The starting design is a 66-residue minibinder of four helices, modelled against GrpE from Pseudomonadota. Its second and third helices lie along a largely nonpolar, helical face of the target. Every structure here is computed, and every effect on binding is a model's judgement of the predicted interface, not a measurement.

Target: MQNARRRAEDEIAKARKFALESFAESLLPVLDSLEAGLAIQSATPEQIREGAEATLRQLRSALERNKVLEINPTAGAKFDPHHHQAISMVPANQEANTVVTVLQKGYSIAERVLRPALVTVAAPK

Starting design: MSLEEFLKSPEGASAYFLILWLDKLIEDPSEENLRRFAEKLKEAIERVGEFDDPEEYKKFIESLVS

This is the structural model for those sequences.
């Protein structure tokens, strides 16, 4: 019993470390893109932004098989507790339980919410 | 481990922190900020071997880019 549990724990730890190293390895192309951008002599801020946007698309593409989705509801959208976290209810000239302000964008990967959007919602009148 | 399992893991959350940092570079692009992010990412990759627990690596990434 004790030896079997210890071996199972060791195998779980090895699998986690392997996955962690595989993740770091998957970041190498992103680093390559950033370093290529640094090699551009006298890059303007616009050239840097364009390179950063290309790098962001590359990073998102590495995650795109499971779709990284931004959670950024528009004002007036219906509050959705699966994707939104209400910080407070505020008086507003709109329907109750609708989003008034997005304080922080959320993100999901596949159907898993990594971080809900932090919002304020309209209070009942 | 499949890519889907990876993206739901502490590693996937680590990628999320890096996306947020890259969004900040886009908002304030400069060679100095580009260099800082590249250096932070390089450190994250090079030091991965120091961590046995992906949750600790996630916290390291979060602190590195905050």
């Amino acid at each position: 019993m004790q030896n079997a549990r210890r071996r199972a724990e060791d195998e779980i730890a090895k699998a986690r470390k392997f996955a962690l190293e595989s993740f770091a390895e998957s970041l190498l192309p992103v680093l390559d893109s950033l370093e290529a951008g640094l090699a551009i002599q006298s890059a303007t801020p616009e050239q840097i932004r364009e390179g950063a946007e290309a790098t962001l698309r590359q990073l998102r593409s590495a995650l795109e098989r499971n779709k990284v989705l931004e959670i950024n509801p528009t004002a007036g959208a219906k509050f959705d507790p699966h994707h939104h976290q209400a910080i407070s209810m505020v008086p507003a000239n709109q329907e109750a339980n609708t989003v008034v302000t997005v304080l922080q964008k959320g993100y999901s990967i596949a159907e898993r919410v990594l971080r809900p959007a932090l919002v304020t919602v309209a209070a009942p009148k | 481990m499949s890519l889907e399992e990876f993206l739901k893991s502490p590693e996937g959350a680590s990628a999320y922190f890096l996306i947020l940092w890259l969004d900040k570079l886009i908002e304030d692009p400069s060679e100095e900020n580009l260099r800082r992010f590249a250096e932070k990412l390089k450190e994250a990759i090079e030091r991965v071997g120091e961590f046995d627990d992906p949750e600790e690596y996630k916290k390291f990434i979060e602190s590195l880019v905050s």

The binder's Leu18, Leu41 and Ile45 gather around target Leu27, while its Asp52 forms a salt bridge with target Lys17. Mutations are always in the binder, and each mutant is built on and compared with the template, the best design so far.

Q: Glu31, which grazes target Leu38 and Ile48, goes to Tyr. Leu34, against target Leu34, Gly37 and Leu38, goes to Trp, and Arg35, on target Leu38, to Leu. What happens?

A: Computed binding goes down, and the model finds no reliable placement. Two large rings may crowd this patch, though no mutation can be singled out.

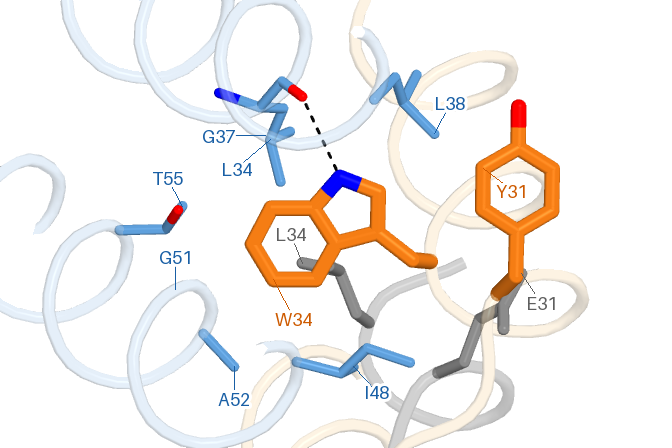
Leu34 to Trp and Glu31 to Tyr near target Leu34, Leu38 and Ile48, with old side chains gray, new ones orange and target residues blue. In every panel, a dashed line is a polar contact in that particular model; a bond that most other predictions lack is treated as absent in the text.

Q: Glu11 hydrogen-bonds to the backbone of target Leu20 and touches target Phe23. What follows from Glu11 to Trp, Glu31 to Asp, and Phe51 to His, where the binder's backbone hydrogen-bonds to target Lys17?

A: The trio is predicted to destabilize the complex greatly, leaving the pose uncertain. Trp11 may be too bulky, but the other mutations could contribute.

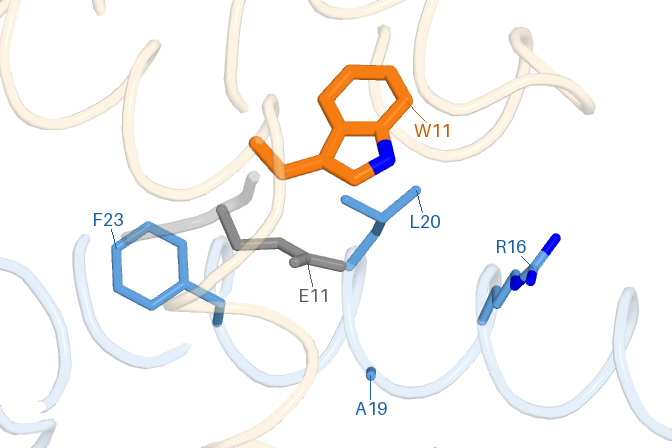
Glu11 to Trp beside target Leu20 and Phe23.

Q: Ile19 meets target Leu56, Leu59 and Leu63, and Leu41 meets target Leu27, Val30, Leu31 and Leu34. How do Ile19 to Pro and Leu41 to Trp fare?

A: They come out far behind in the prediction, without a dependable pose. Proline probably disrupts the second helix, and tryptophan may overfill a snug site.

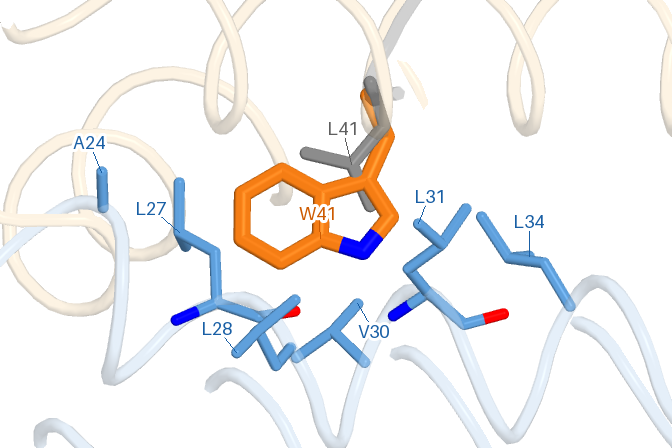
Leu41 to Trp, overlaid on the earlier pose, among target Leu27, Val30, Leu31 and Leu34.

Q: Leu7 touches target Ile109, Glu11 target Leu20 and Phe23, and Ala15 target Phe23 and Leu63. What about Leu7 to Trp, Glu11 to Asp and Ala15 to Leu?

A: This mutant is predicted to weaken binding, and its placement is unclear. Added bulk may interfere, or the shorter Asp may miss the hydrogen bond while keeping the charge.

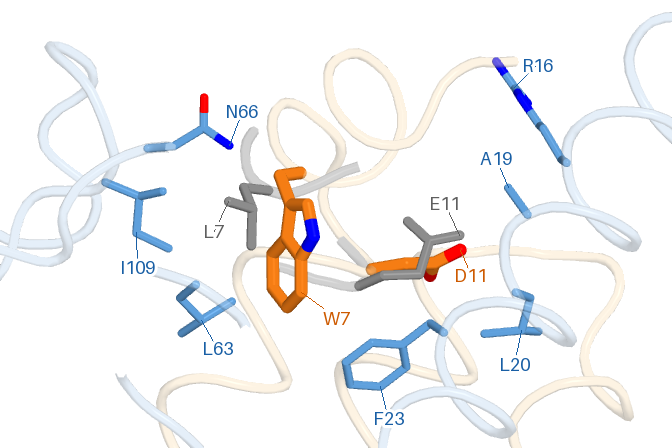
Leu7 to Trp and Glu11 to Asp, overlaid on the earlier pose, near target Leu20, Phe23 and Ile109.

Q: Glu31 lies at the rim near target Ile48, and Leu41 amid target Leu27, Val30, Leu31 and Leu34. What if both become Tyr?

A: Computed binding drops steeply, with no trustworthy pose. Both aromatic replacements at 41 appear in much poorer mutants, suggesting limited room, although neither is tested alone.

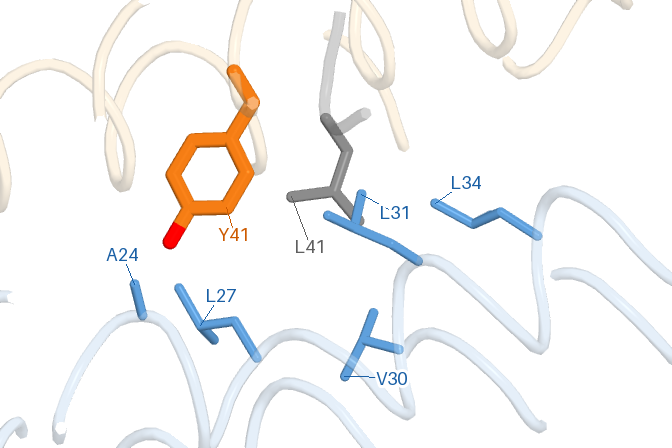
Leu41 to Tyr facing target Leu27, Val30, Leu31 and Leu34.

Q: What does Glu11 to Ile do alone, at the site that hydrogen-bonds to target Leu20 and touches target Phe23?

A: It is predicted to stabilize the complex, and this mutant becomes the template. Ile11 gives up the hydrogen bond and rests against both residues. A medium-sized hydrocarbon probably suits these greasy neighbours better than an acid, which is costly to strip of water. Elsewhere, binder Leu34 replaces Leu25 against target Ala52.

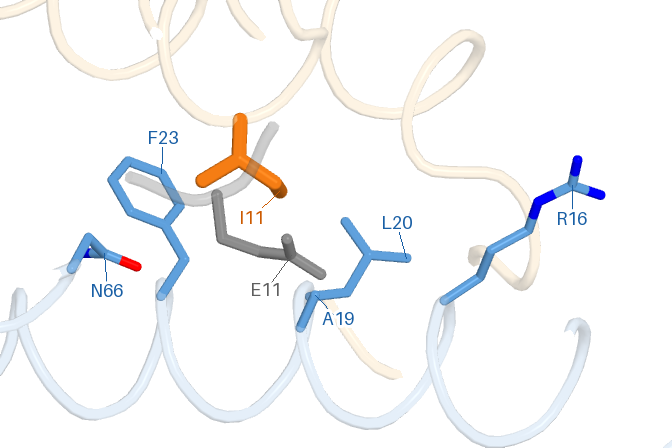
Glu11 to Ile beside target Leu20 and Phe23.

Q: Leu18 touches target Leu27, and Tyr57 started against target Leu20 and Phe23. How do Leu18 to Phe and Tyr57 to Leu compare?

A: The pair falls far behind in the prediction and cannot be placed reliably. Both sites stay nonpolar, so shape may be the problem.

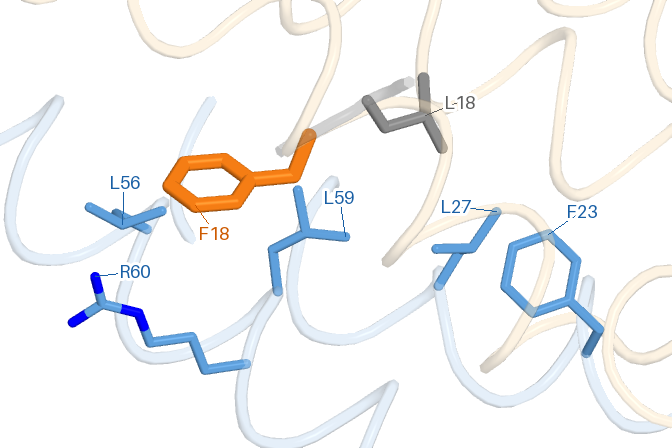
Leu18 to Phe, overlaid on the earlier pose, near target Phe23, Leu27 and Leu59.

Q: Ile45 nestles against target Leu27, Leu28 and Leu31. What is the effect of Ile45 to Glu?

A: This one mutation is predicted to weaken binding severely, and no clear pose emerges. It probably buries a charge among leucines that cannot compensate for it.

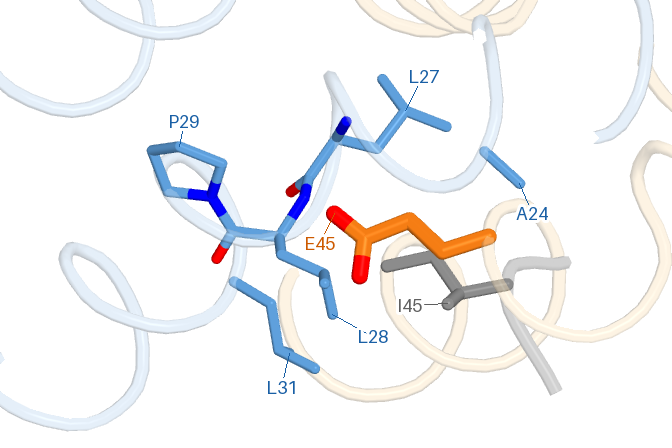
Ile45 to Glu, overlaid on the earlier pose, facing target Leu27, Leu28 and Leu31.

Q: Glu31 skims target Leu38 and Ile48, and Arg35 leans on target Leu38. What comes of Glu31 to Asp with Arg35 to Glu?

A: Computed binding goes down and the pose is doubtful. Two acids a turn apart may repel each other, and neither offers these nonpolar neighbours much.

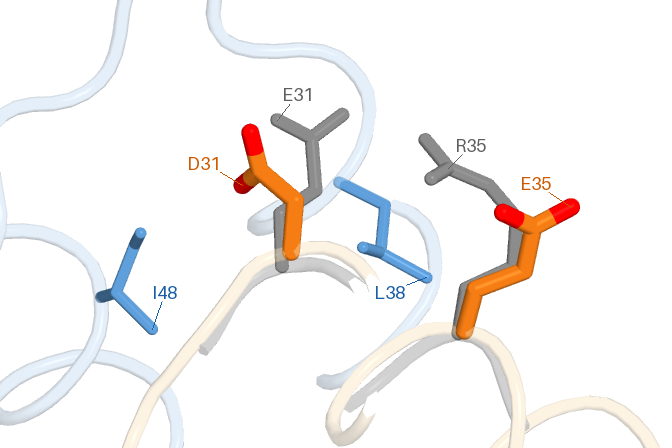
Glu31 to Asp and Arg35 to Glu, overlaid on the earlier pose, near target Leu38 and Ile48.

Q: What happens when Leu18, on target Leu27, goes to Gln?

A: The mutation is predicted to destabilize the complex, leaving no firm placement. Glutamine is similar in size, so its polar amide is the likely liability.

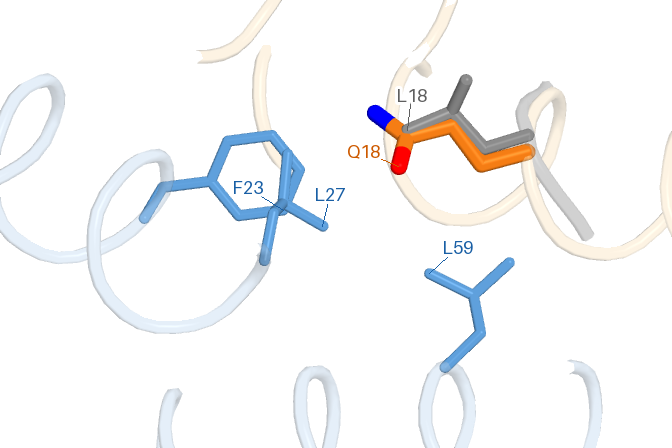
Leu18 to Gln, overlaid on the earlier pose, near target Phe23, Leu27 and Leu59.

Q: Ile26 touches target Ala52, Glu53 and Leu56, Glu31 brushes target Leu38 and Ile48, and Ala44 has no consistent partner. What about Ile26 to Leu, Glu31 to Leu and Ala44 to Phe?

A: The mutant comes out far ahead in the prediction and is the new template. The binder shifts, with Leu26 on target Leu56, Leu31 on target Ile48, and Phe44 reaching target Phe23, Ala24 and Leu27. Binder Phe6 also gains target Leu114, while some second-helix contacts are lost. Filling unused space at 44 and removing the charge at 31 are plausible reasons, but the credit cannot be divided.

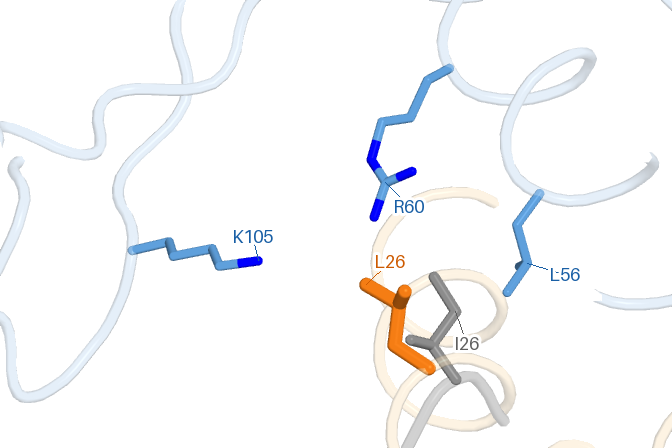
Ile26 to Leu near target Leu56 and Arg60, with the old binder overlaid on the new pose.

Q: Leu18 now meets target Phe23, Leu27, Leu59 and Leu63, Leu22 target Leu56 and Leu59, and Lys42 target Leu31. How do Leu18 to Tyr, Leu22 to Tyr and Lys42 to Pro fare?

A: Computed binding falls sharply, and the model cannot settle on a pose. The tyrosines may crowd the interface, and proline may kink the third helix.

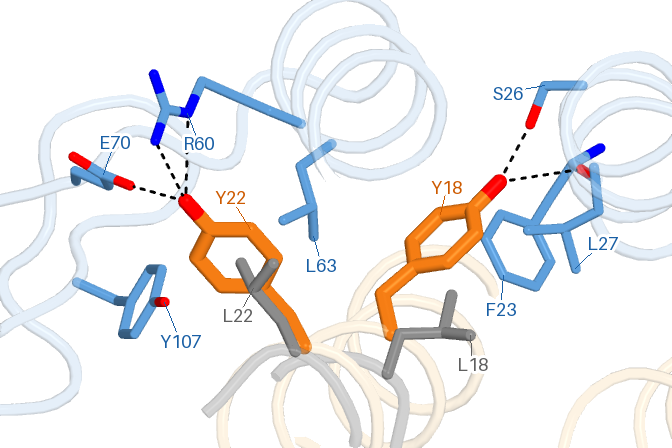
Leu18 to Tyr and Leu22 to Tyr near target Phe23, Leu27, Arg60 and Leu63.

Q: Phe6 touches target Leu114, while Glu62 makes no lasting target contact. What follows from Phe6 to Pro and Glu62 to Tyr?

A: The pair is predicted to strengthen binding and is carried into the template. Pro6 keeps its partner, Tyr62 still has none, and binder Asp23 gains a salt bridge to target Arg115. That bridge may help, but the mutated residues' own contacts do not explain the gain.

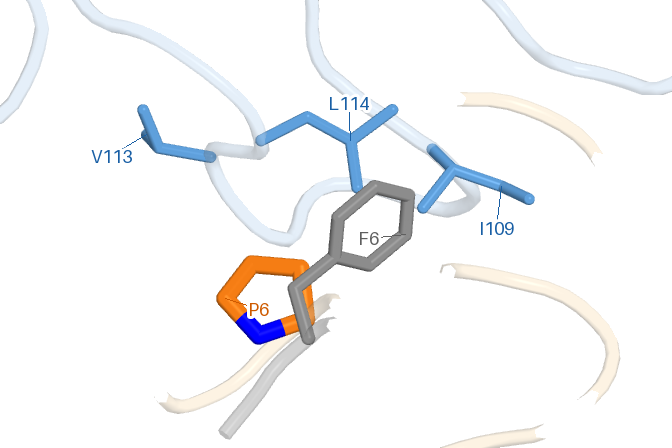
Phe6 to Pro near target Ile109, Val113 and Leu114.

Q: Ser14 touches target Phe23, Phe37 target Leu34 and Leu59, and Ile45 target Ala24, Leu27, Leu28 and Leu31. What do Ser14 to Ile, Phe37 to Glu and Ile45 to Gly do?

A: They are predicted to destabilize the complex badly, with no credible pose. Glu37 brings charge to a greasy site, and Gly45 probably leaves a cavity and loosens the helix.

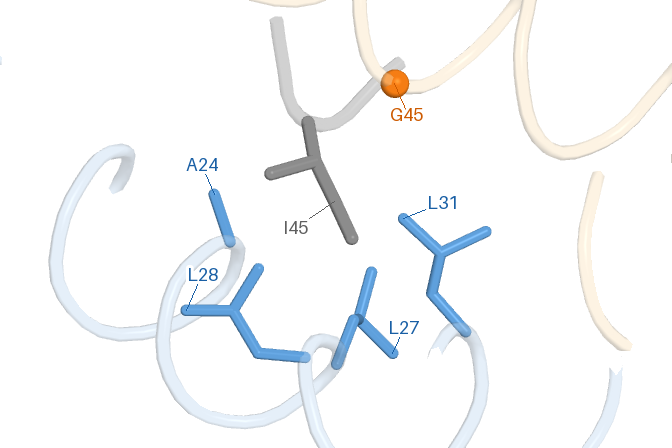
Ile45 to Gly opposite target Ala24, Leu27, Leu28 and Leu31.

Q: Leu18 sits among target Phe23, Leu27, Leu59 and Leu63, and Arg35 on target Leu38. What about Leu18 to Phe with Arg35 to Leu?

A: This mutant lands far behind in the prediction. Leu35 keeps its contact, but Phe18 loses target Leu63 and binder Ile45 loses target Ala24. The ring may pry the surfaces apart, though these small losses hardly account for so large a drop.

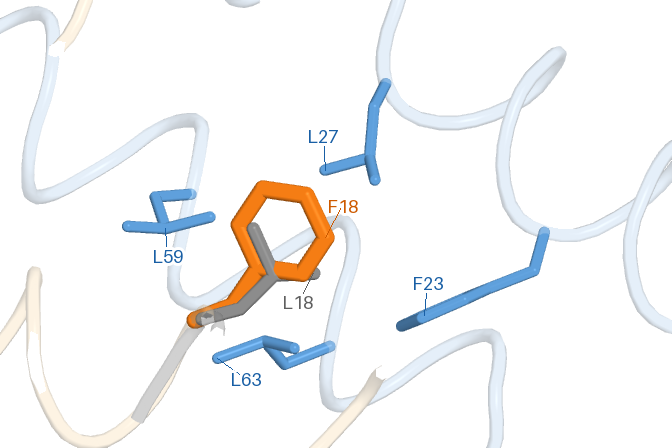
Leu18 to Phe among target Phe23, Leu27, Leu59 and Leu63.

Q: Ile11 touches target Leu20, Phe23 and Ile109, Gly12 just reaches target Ile109 and Leu114, and Arg35 meets target Leu38. How do Ile11 to Leu, Gly12 to Tyr and Arg35 to Gln compare?

A: Computed binding is essentially unchanged, so the template stays. Leu11 and Gln35 keep the same partners, while Tyr12 lies against target Ile109, Arg112 and Leu114 and hydrogen-bonds to that arginine. Added contacts evidently need not bring a net gain.

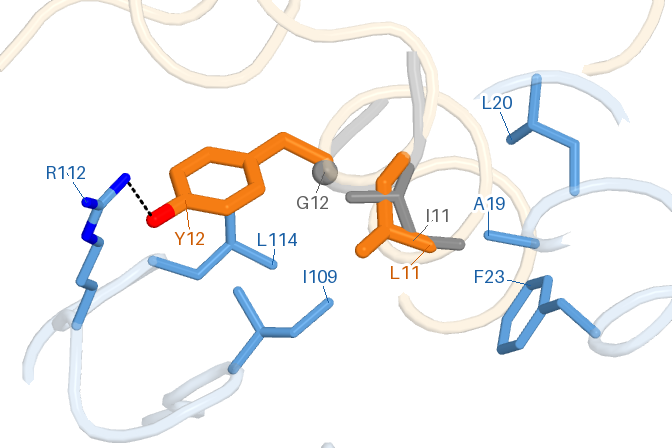
Ile11 to Leu and Gly12 to Tyr near target Leu20, Phe23, Ile109, Arg112 and Leu114.

The best design overall carries Phe6 to Pro, Glu11 to Ile, Ile26 to Leu, Glu31 to Leu, Ala44 to Phe and Glu62 to Tyr. It comes out far ahead of the start in the prediction, with a confidently modelled interface.

Final design: MSLEEPLKSPIGASAYFLILWLDKLLEDPSLENLRRFAEKLKEFIERVGEFDDPEEYKKFIYSLVS

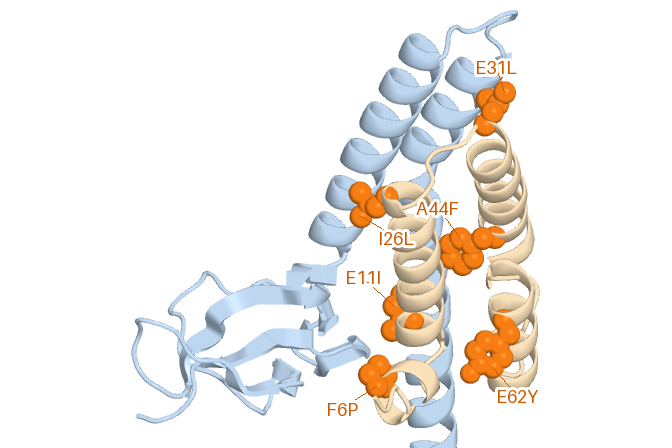
The whole final complex, with the target pale blue, the binder pale orange and side chains that differ from the start as orange spheres.

The predictions favor a close-fitting nonpolar cover over the target's stretch from Leu20 to Leu34 and its Leu56, Leu59 and Leu63. On the binder, that means medium aliphatic side chains at 11, 18, 41 and 45, with the clearest evidence from single mutations at 11, 18 and 45. The best design also has leucines at 22, 26 and 31, phenylalanines at 37 and 44, and Asp23 paired with target Arg115, though their separate contributions are untested. The predictions argue against charged or polar groups in the central patch and, less directly, against aromatic rings at 18 or 41 and proline or glycine at the contact positions 19, 42 and 45.